Tuning a nanobody against an SRPBCC family protein

The target is an SRPBCC family protein from Actinomycetes. Its binding site brings together helices, strands and loops, and is lined with many aromatic and small side chains. The binder is a nanobody of 120 residues. All structures and outcomes here come from prediction rather than experiment.

Target sequence: MTEASVVNSTFTIEHDYAIGPTRLFEAWADPDTKARWFAGAAADHHELDFKVGGLEITRGRTGEGELLTFASRYHDIVVGERIVYSSTLSVREAPVTVSLTTVQFQPQGDHTTLTLTEHAVYLDGHEQPKWREHGTRHHLATLEAELTAPLRQI

Starting nanobody: QVQLQESGGGSVQAGGSLRLSCVASGSTSSIRATDWYRQAPGKQRELVAGIYSNGGTIYGDFVKGRFTISRDNAKNTVYLQMDSLKPEDTAVYYCAAILYFAGGSRLYYWGHGTQVTVSS

Computed backbone of the complex, before any changes:
Amino acid sequence: MTEASVVNSTFTIEHDYAIGPTRLFEAWADPDTKARWFAGAAADHHELDFKVGGLEITRGRTGEGELLTFASRYHDIVVGERIVYSSTLSVREAPVTVSLTTVQFQPQGDHTTLTLTEHAVYLDGHEQPKWREHGTRHHLATLEAELTAPLRQI
Amino acid sequence: QVQLQESGGGSVQAGGSLRLSCVASGSTSSIRATDWYRQAPGKQRELVAGIYSNGGTIYGDFVKGRFTISRDNAKNTVYLQMDSLKPEDTAVYYCAAILYFAGGSRLYYWGHGTQVTVSS
């Protein structure tokens, strides 16, 4: 609840996964998998066209029924190596954040180091960089849990 | 839908203590974190403390050692214990409930705020 404002910020997260880069990358590419770790509890719709020029759309509603949309466009994909996409978060179709995100996958023996860097503009105090960084770390941890839960499948 | 009600604000002399309460109602199982924020006149709103649904906590740099956030799940209540209060702690304190959304984004439900005034 602040007056009109603009905050610019960048964060970088490194996350080590005990999994090869091909399987880790597939979790970003597959619509059903991506929806499970990326869309969040408030989402009621997710679609992903994982290609350069493709869109990813996640929709939900606030407790007061306001439409939320997280919309991404993919700009660069090198399979197993990197992904670049830009995104908006909108409330009632008005943007409240605009971001550019890079994801890099580096093999480290049997592990993969994922490096995520996000540059973003935060409008009118709807969100703050610390909060977005923490939520992003949570999603990356949820992705790890998704990939290391083999008993669920047996 | 989540609704939040703060209580426990008031006036206190420097060095005193207050305990703020934030009671959540509605769809409380969907809350991923509950935070306390404050805003003094002419200043930007700032994070005071947060508690995640798993019990993890975070504090603003200015707070270390003086304030403690805690949770009573049976009462859907988050507390902020404020000790060793200083005049610069004077502000409206807001409770916020947080859900995660796509791309690490947050959805916030805000309480109405409670005034804390610390006199020298």

Residues are numbered sequentially along each chain, not by an antibody scheme. The nanobody starts out touching the target mostly through CDR3, its third binding loop. Binder Y100 lies against target G135 and H138, binder F101 and A102 reach target T58 and F70, and binder R106 meets target W131. Each design adds replacements to the running best, which is initially this nanobody.

Would you expect G103E/G104K to help this binder engage the target?

Result: No, it should hinder engagement severely. Binder G103 grazes target F38, F70, R132, T136 and H139, while the backbone of binder G104 hydrogen bonds to target H139. The variant has no reliable bound model. Two long, charged side chains may not fit where glycines let the loop turn close to the target.

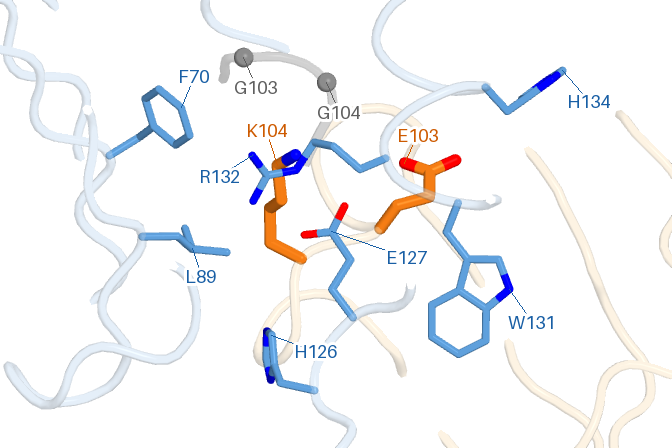
G103E/G104K laid onto the earlier pose near target F70, W131 and R132, with old side chains gray, new ones orange and target residues blue. These views use one predicted model apiece and draw its polar contacts as dashes; some don't hold up in repeat predictions, and the text doesn't count them.

Would you keep the A102P/G103D variant or drop it?

Result: Drop it; predicted binding suffers. Binder A102 nestles against target F38, A39, T58 and F70 and shares a backbone hydrogen bond with A39. Proline has no amide hydrogen to donate and restricts the backbone, while aspartate brings charge near aromatic rings. Either could explain why this design cannot be placed with confidence.

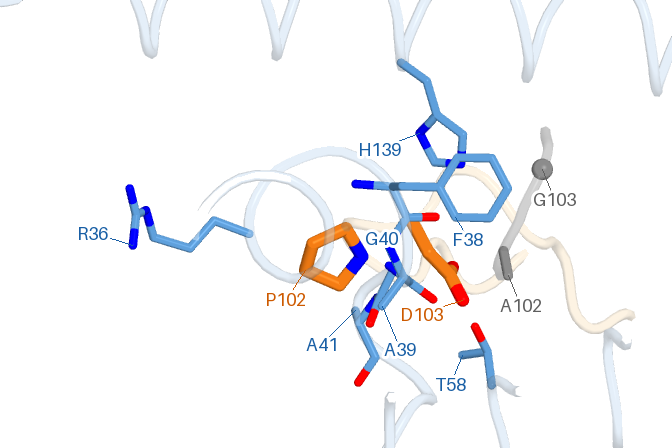
A102P/G103D overlaid on the earlier pose, beside target F38, A39 and T58.

What happens to affinity when Y100D/F101D is introduced?

Result: Predicted affinity falls. Binder Y100 hydrogen bonds to target A41 and H134, and binder F101 fills a broad patch that includes target T58, G60, L68, F70 and L89. No dependable pose emerges with the aspartates, which probably cover too little surface and are costly to pull out of water.

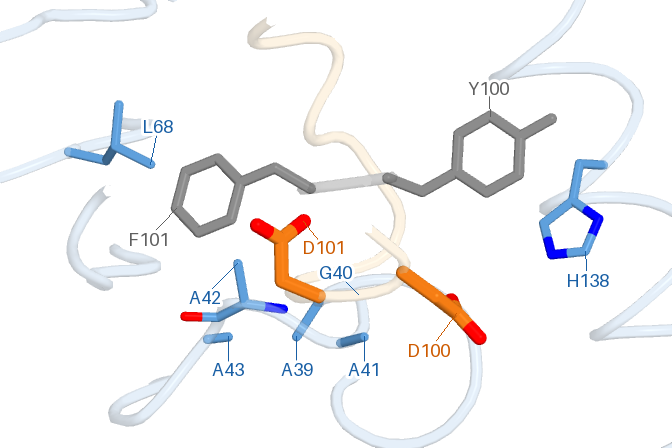
Y100D/F101D placed on the earlier pose, with target A41, A42, L68 and H138.

Is A33I/L107I worth synthesizing if your goal is tighter binding?

Result: Yes, likely so; predicted binding improves greatly, and this becomes the running best. Binder I107 rests on target T62 and L68 just as the leucine does, and binder position 33, in CDR1, has no consistent target contact before or after. Binder F101 even loses its packing against target F70. The contacts do not explain the gain. Isoleucine branches close to the backbone and might steady either loop, but neither replacement can be credited alone.

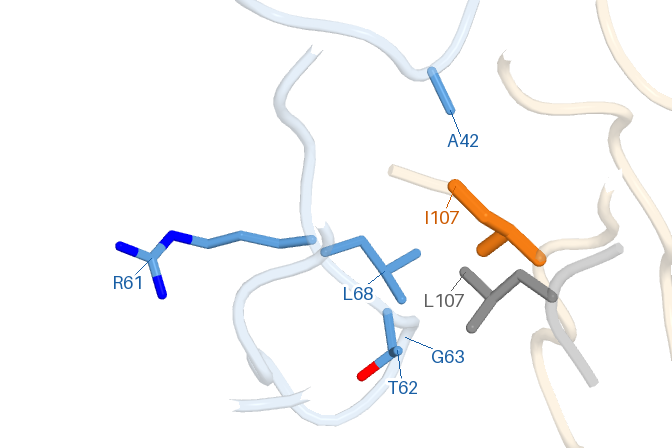
L107I beside target T62, G63 and L68.

With both isoleucines carried forward, should Y100K/A102R help the binder engage?

Result: No, it is expected to hinder binding badly. In the running best, the Y100 ring lies on target G135 and H138, and the small A102 tucks against target F38, T58 and F70. The variant finds no convincing position. Arginine is plausibly too large for the alanine's niche, and lysine offers no flat ring.

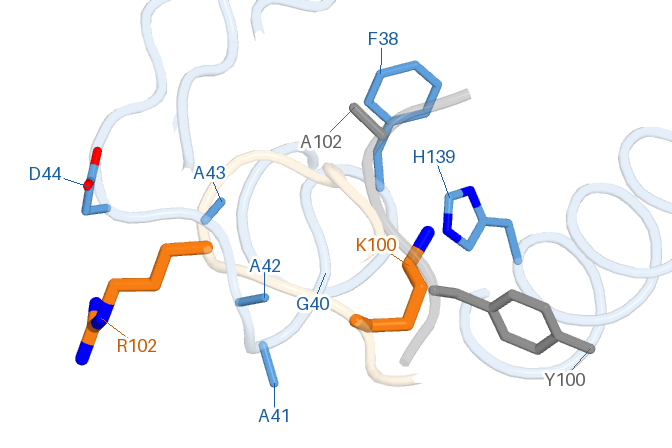
Y100K/A102R superimposed on the earlier pose, near target F38, A41 and H139.

Would you keep Y100F/Y109M or let it go?

Result: Let it go; modelled binding suffers greatly. Phenylalanine retains the ring that binder Y100 lays on target G135 and H138 but lacks its hydroxyl. Methionine removes the ring that binder Y109 sets against target G63. The new pose is uncertain, so the cost could lie with either change or both.

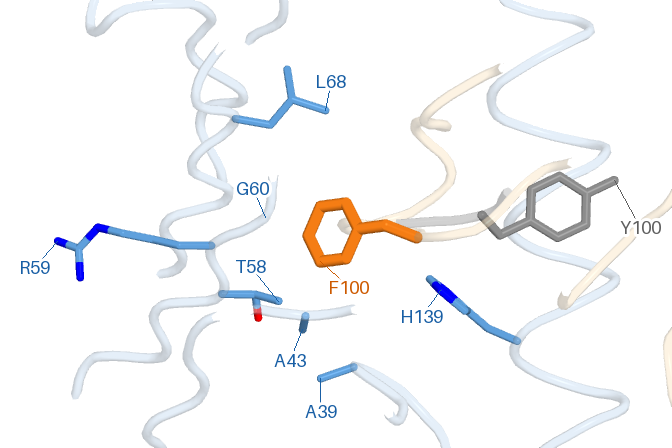
Y100F shown with target A39, T58, L68 and H139.

How does affinity respond to Y52R/G104I?

Result: Computed affinity falls sharply. Binder Y52, in CDR2, only brushes target H134 in the running best, while binder G104 makes its backbone bond to target H139. No trustworthy complex results. A branched side chain may prevent the turn that glycine allows, though the arginine could also contribute.

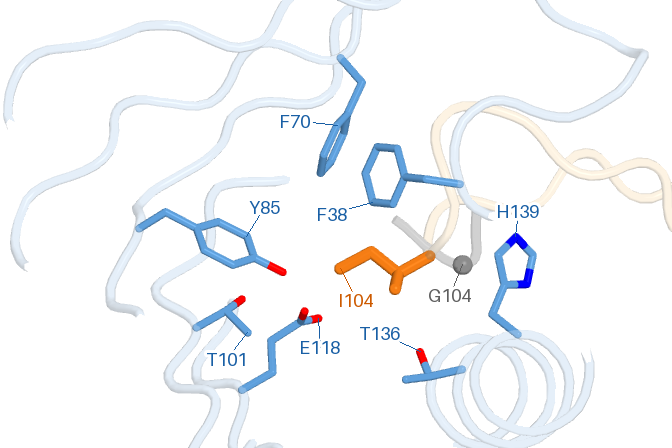
G104I with target F38, F70, T136 and H139.

Is G103D/R106I worth making for a tighter grip?

Result: No, it is predicted to bind far worse. The long side chain of binder R106 lies against target W131, a natural pairing of a positive group with an aromatic ring. Isoleucine cannot reproduce that chemistry, and aspartate again adds charge at binder position 103. These remain inferences, since the variant's placement is unresolved.

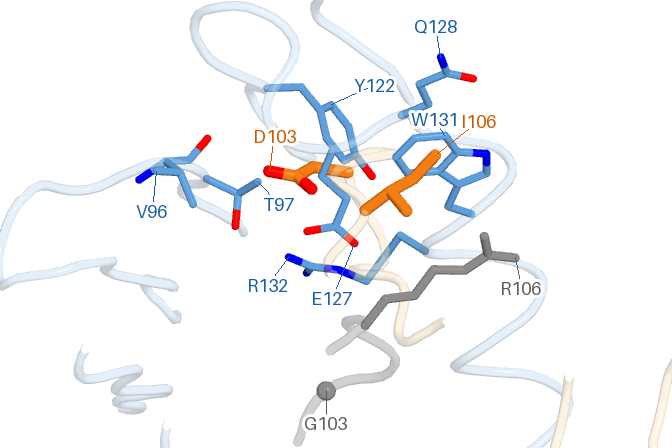
G103D/R106I laid over the earlier pose, near target E127, W131 and R132.

Would you expect G103R/R106F to aid engagement?

Result: No, it should weaken it considerably. Phenylalanine could in principle take over from binder R106 against target W131, but there is no credible pose to show it. With both charges now faring poorly at binder position 103, limited room near target F38 and F70 seems a likelier problem than the sign of the charge.

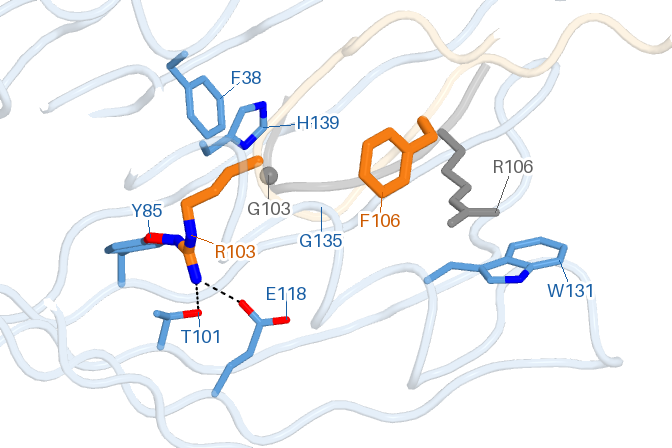
G103R/R106F among target F38, W131, G135 and H139.

Should L99Y/R106W be kept or dropped?

Result: Drop it; predicted binding declines. Binder position 99 skims target A42 with either side chain. Binder W106 retains the contact with target W131, hydrogen bonds to its backbone and also reaches target H134 and G135. Meanwhile, binder R32 in CDR1 loses the hydrogen bond and packing it has with target H138 in the running best. That loss may outweigh the local gains.

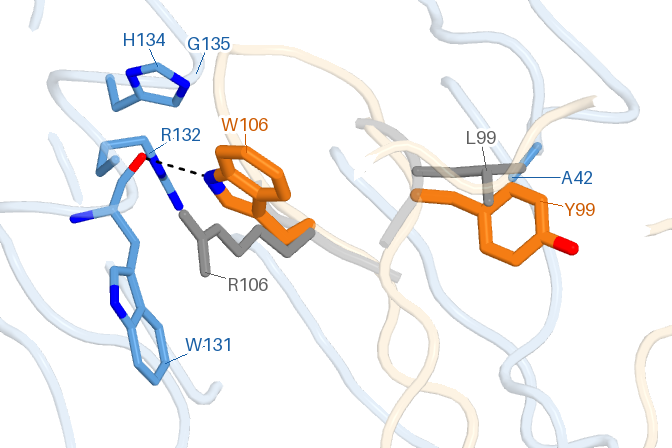
L99Y/R106W with target A42, W131, H134 and G135.

What does L99M/G103L do to affinity?

Result: Predicted affinity drops steeply. Binder L99 and G103 touch the target only lightly, yet replacing them leaves no well-defined complex. Leucine is uncharged, so the pattern at position 103 suggests trouble with bulk or backbone shape, although the methionine's share is unknown. A lightly touching glycine need not have room beside it.

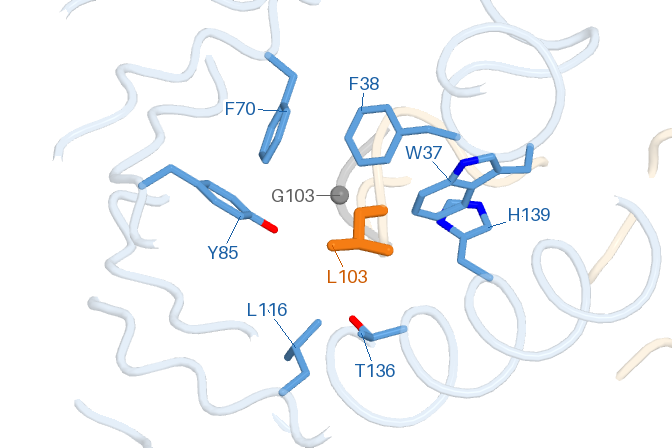
G103L near target W37, F38, F70 and T136.

Would Y100F/I107R merit synthesis as a tighter binder?

Result: No, its expected binding is much weaker. Binder I107 offers a nonpolar surface to target T62 and L68, where a charged arginine is probably a poor match. Binder Y100 also loses its hydroxyl again. The pose is too uncertain to interpret, and the two effects cannot be separated.

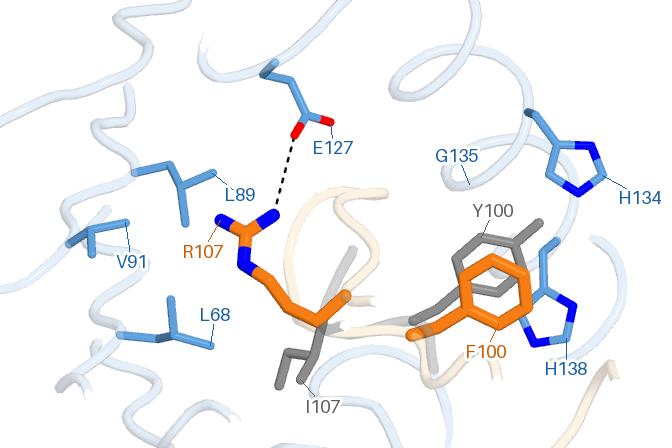
Y100F/I107R with target L68, L89, H134 and H138.

Do you expect R106Y/I107V to help the binder hold the target?

Result: No, it should hinder it. Binder Y106 still meets target W131, and binder V107 still meets target T62 and L68. Binder L99 and F101 gain packing with target A42, and binder Y100 gains a backbone bond to target A41. However, binder R32 again loses its hold on target H138, hinting that an aromatic residue at 106 may shift how the nanobody sits.

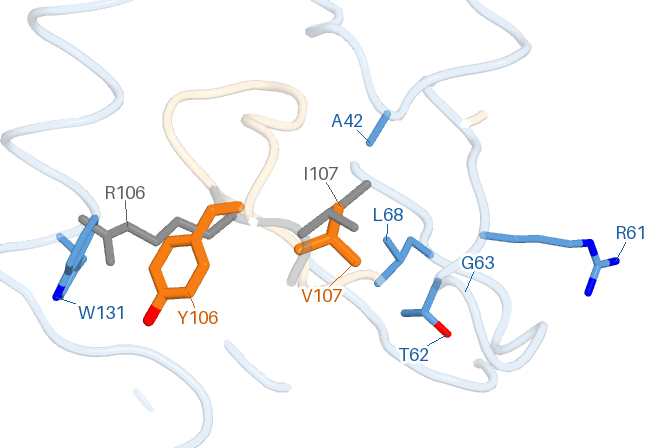
R106Y/I107V beside target T62, L68 and W131.

Would you keep Y100G/Y108L or discard it?

Result: Discard it; computed binding suffers heavily. Binder G100 makes a backbone bond to target A41 but has no ring to cover target G135 and H138. Binder L108 gives up the tyrosine's faint contacts with target G63 and W131. Binder F101 and I107 gain packing with target A42, apparently too little to compensate.

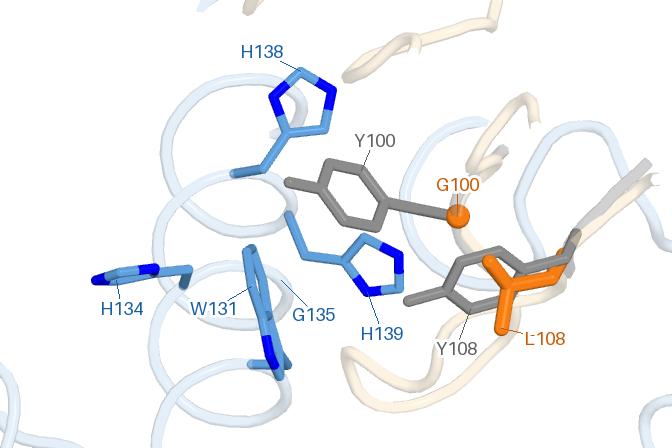
Y100G/Y108L with target W131, G135 and H138.

What happens to affinity with S105A/Y108T?

Result: Predicted affinity rises, making this the running best. Binder A105 stays against target L89, and its methyl group may suit that greasy neighbour better than serine's hydroxyl. Binder T108 still grazes target G63 but no longer reaches W131. Elsewhere, binder Y100 gains packing with target H134, and binder F101 recovers target F70. The loop may be seated better, through either replacement or both.

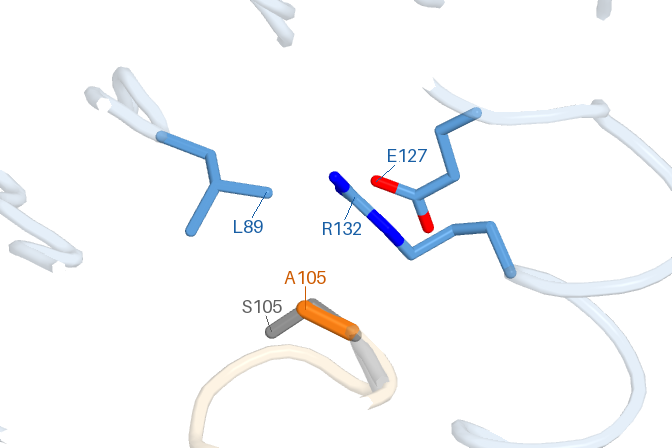
S105A near target L89, E127 and R132.

The best design overall carries A33I/S105A/L107I/Y108T. It is predicted to bind far better than the starting nanobody, with moderate confidence in the modelled interface.

Final nanobody: QVQLQESGGGSVQAGGSLRLSCVASGSTSSIRITDWYRQAPGKQRELVAGIYSNGGTIYGDFVKGRFTISRDNAKNTVYLQMDSLKPEDTAVYYCAAILYFAGGARITYWGHGTQVTVSS

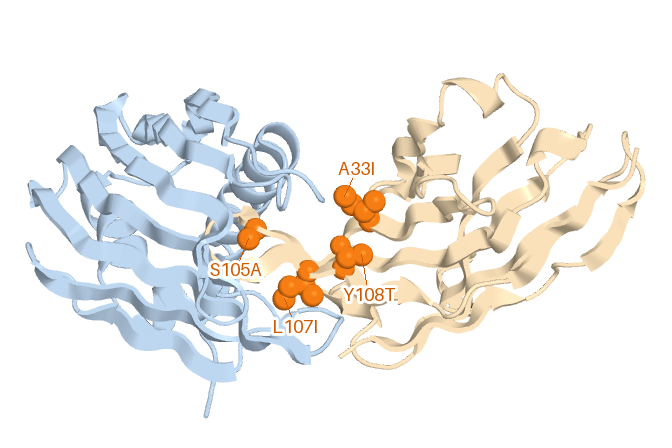
The whole final complex, with the target pale blue, the binder pale orange and the side chains of A33I/S105A/L107I/Y108T as orange spheres.

For this target, the predictions favor a CDR3 that pairs aromatic anchors with a run of very small residues. Binder Y100 supplies a ring for target H134, G135 and H138 and a hydrogen bond to H134, while binder F101 supplies a nonpolar ring for the strand surface around target L68, F70 and L89. Binder A102 fits against target F38, T58 and F70, and binder G103 and G104 offer backbone bonds to target R132 and H139, respectively. Around this core, the favored binder has alanine at 105 against target L89, isoleucine at 107 against target T62 and L68, tyrosine at 109 against target G63, and arginines at 106 and 32 against target W131 and H138.

Because the replacements come in pairs, the lessons for single positions are inferences. The predictions argue against side chains at binder positions 103 and 104, charges from 100 through 104 or at 107, proline at 102, and giving up Y100 or R106. They favor modest changes around the core that leave its rings and glycines in place.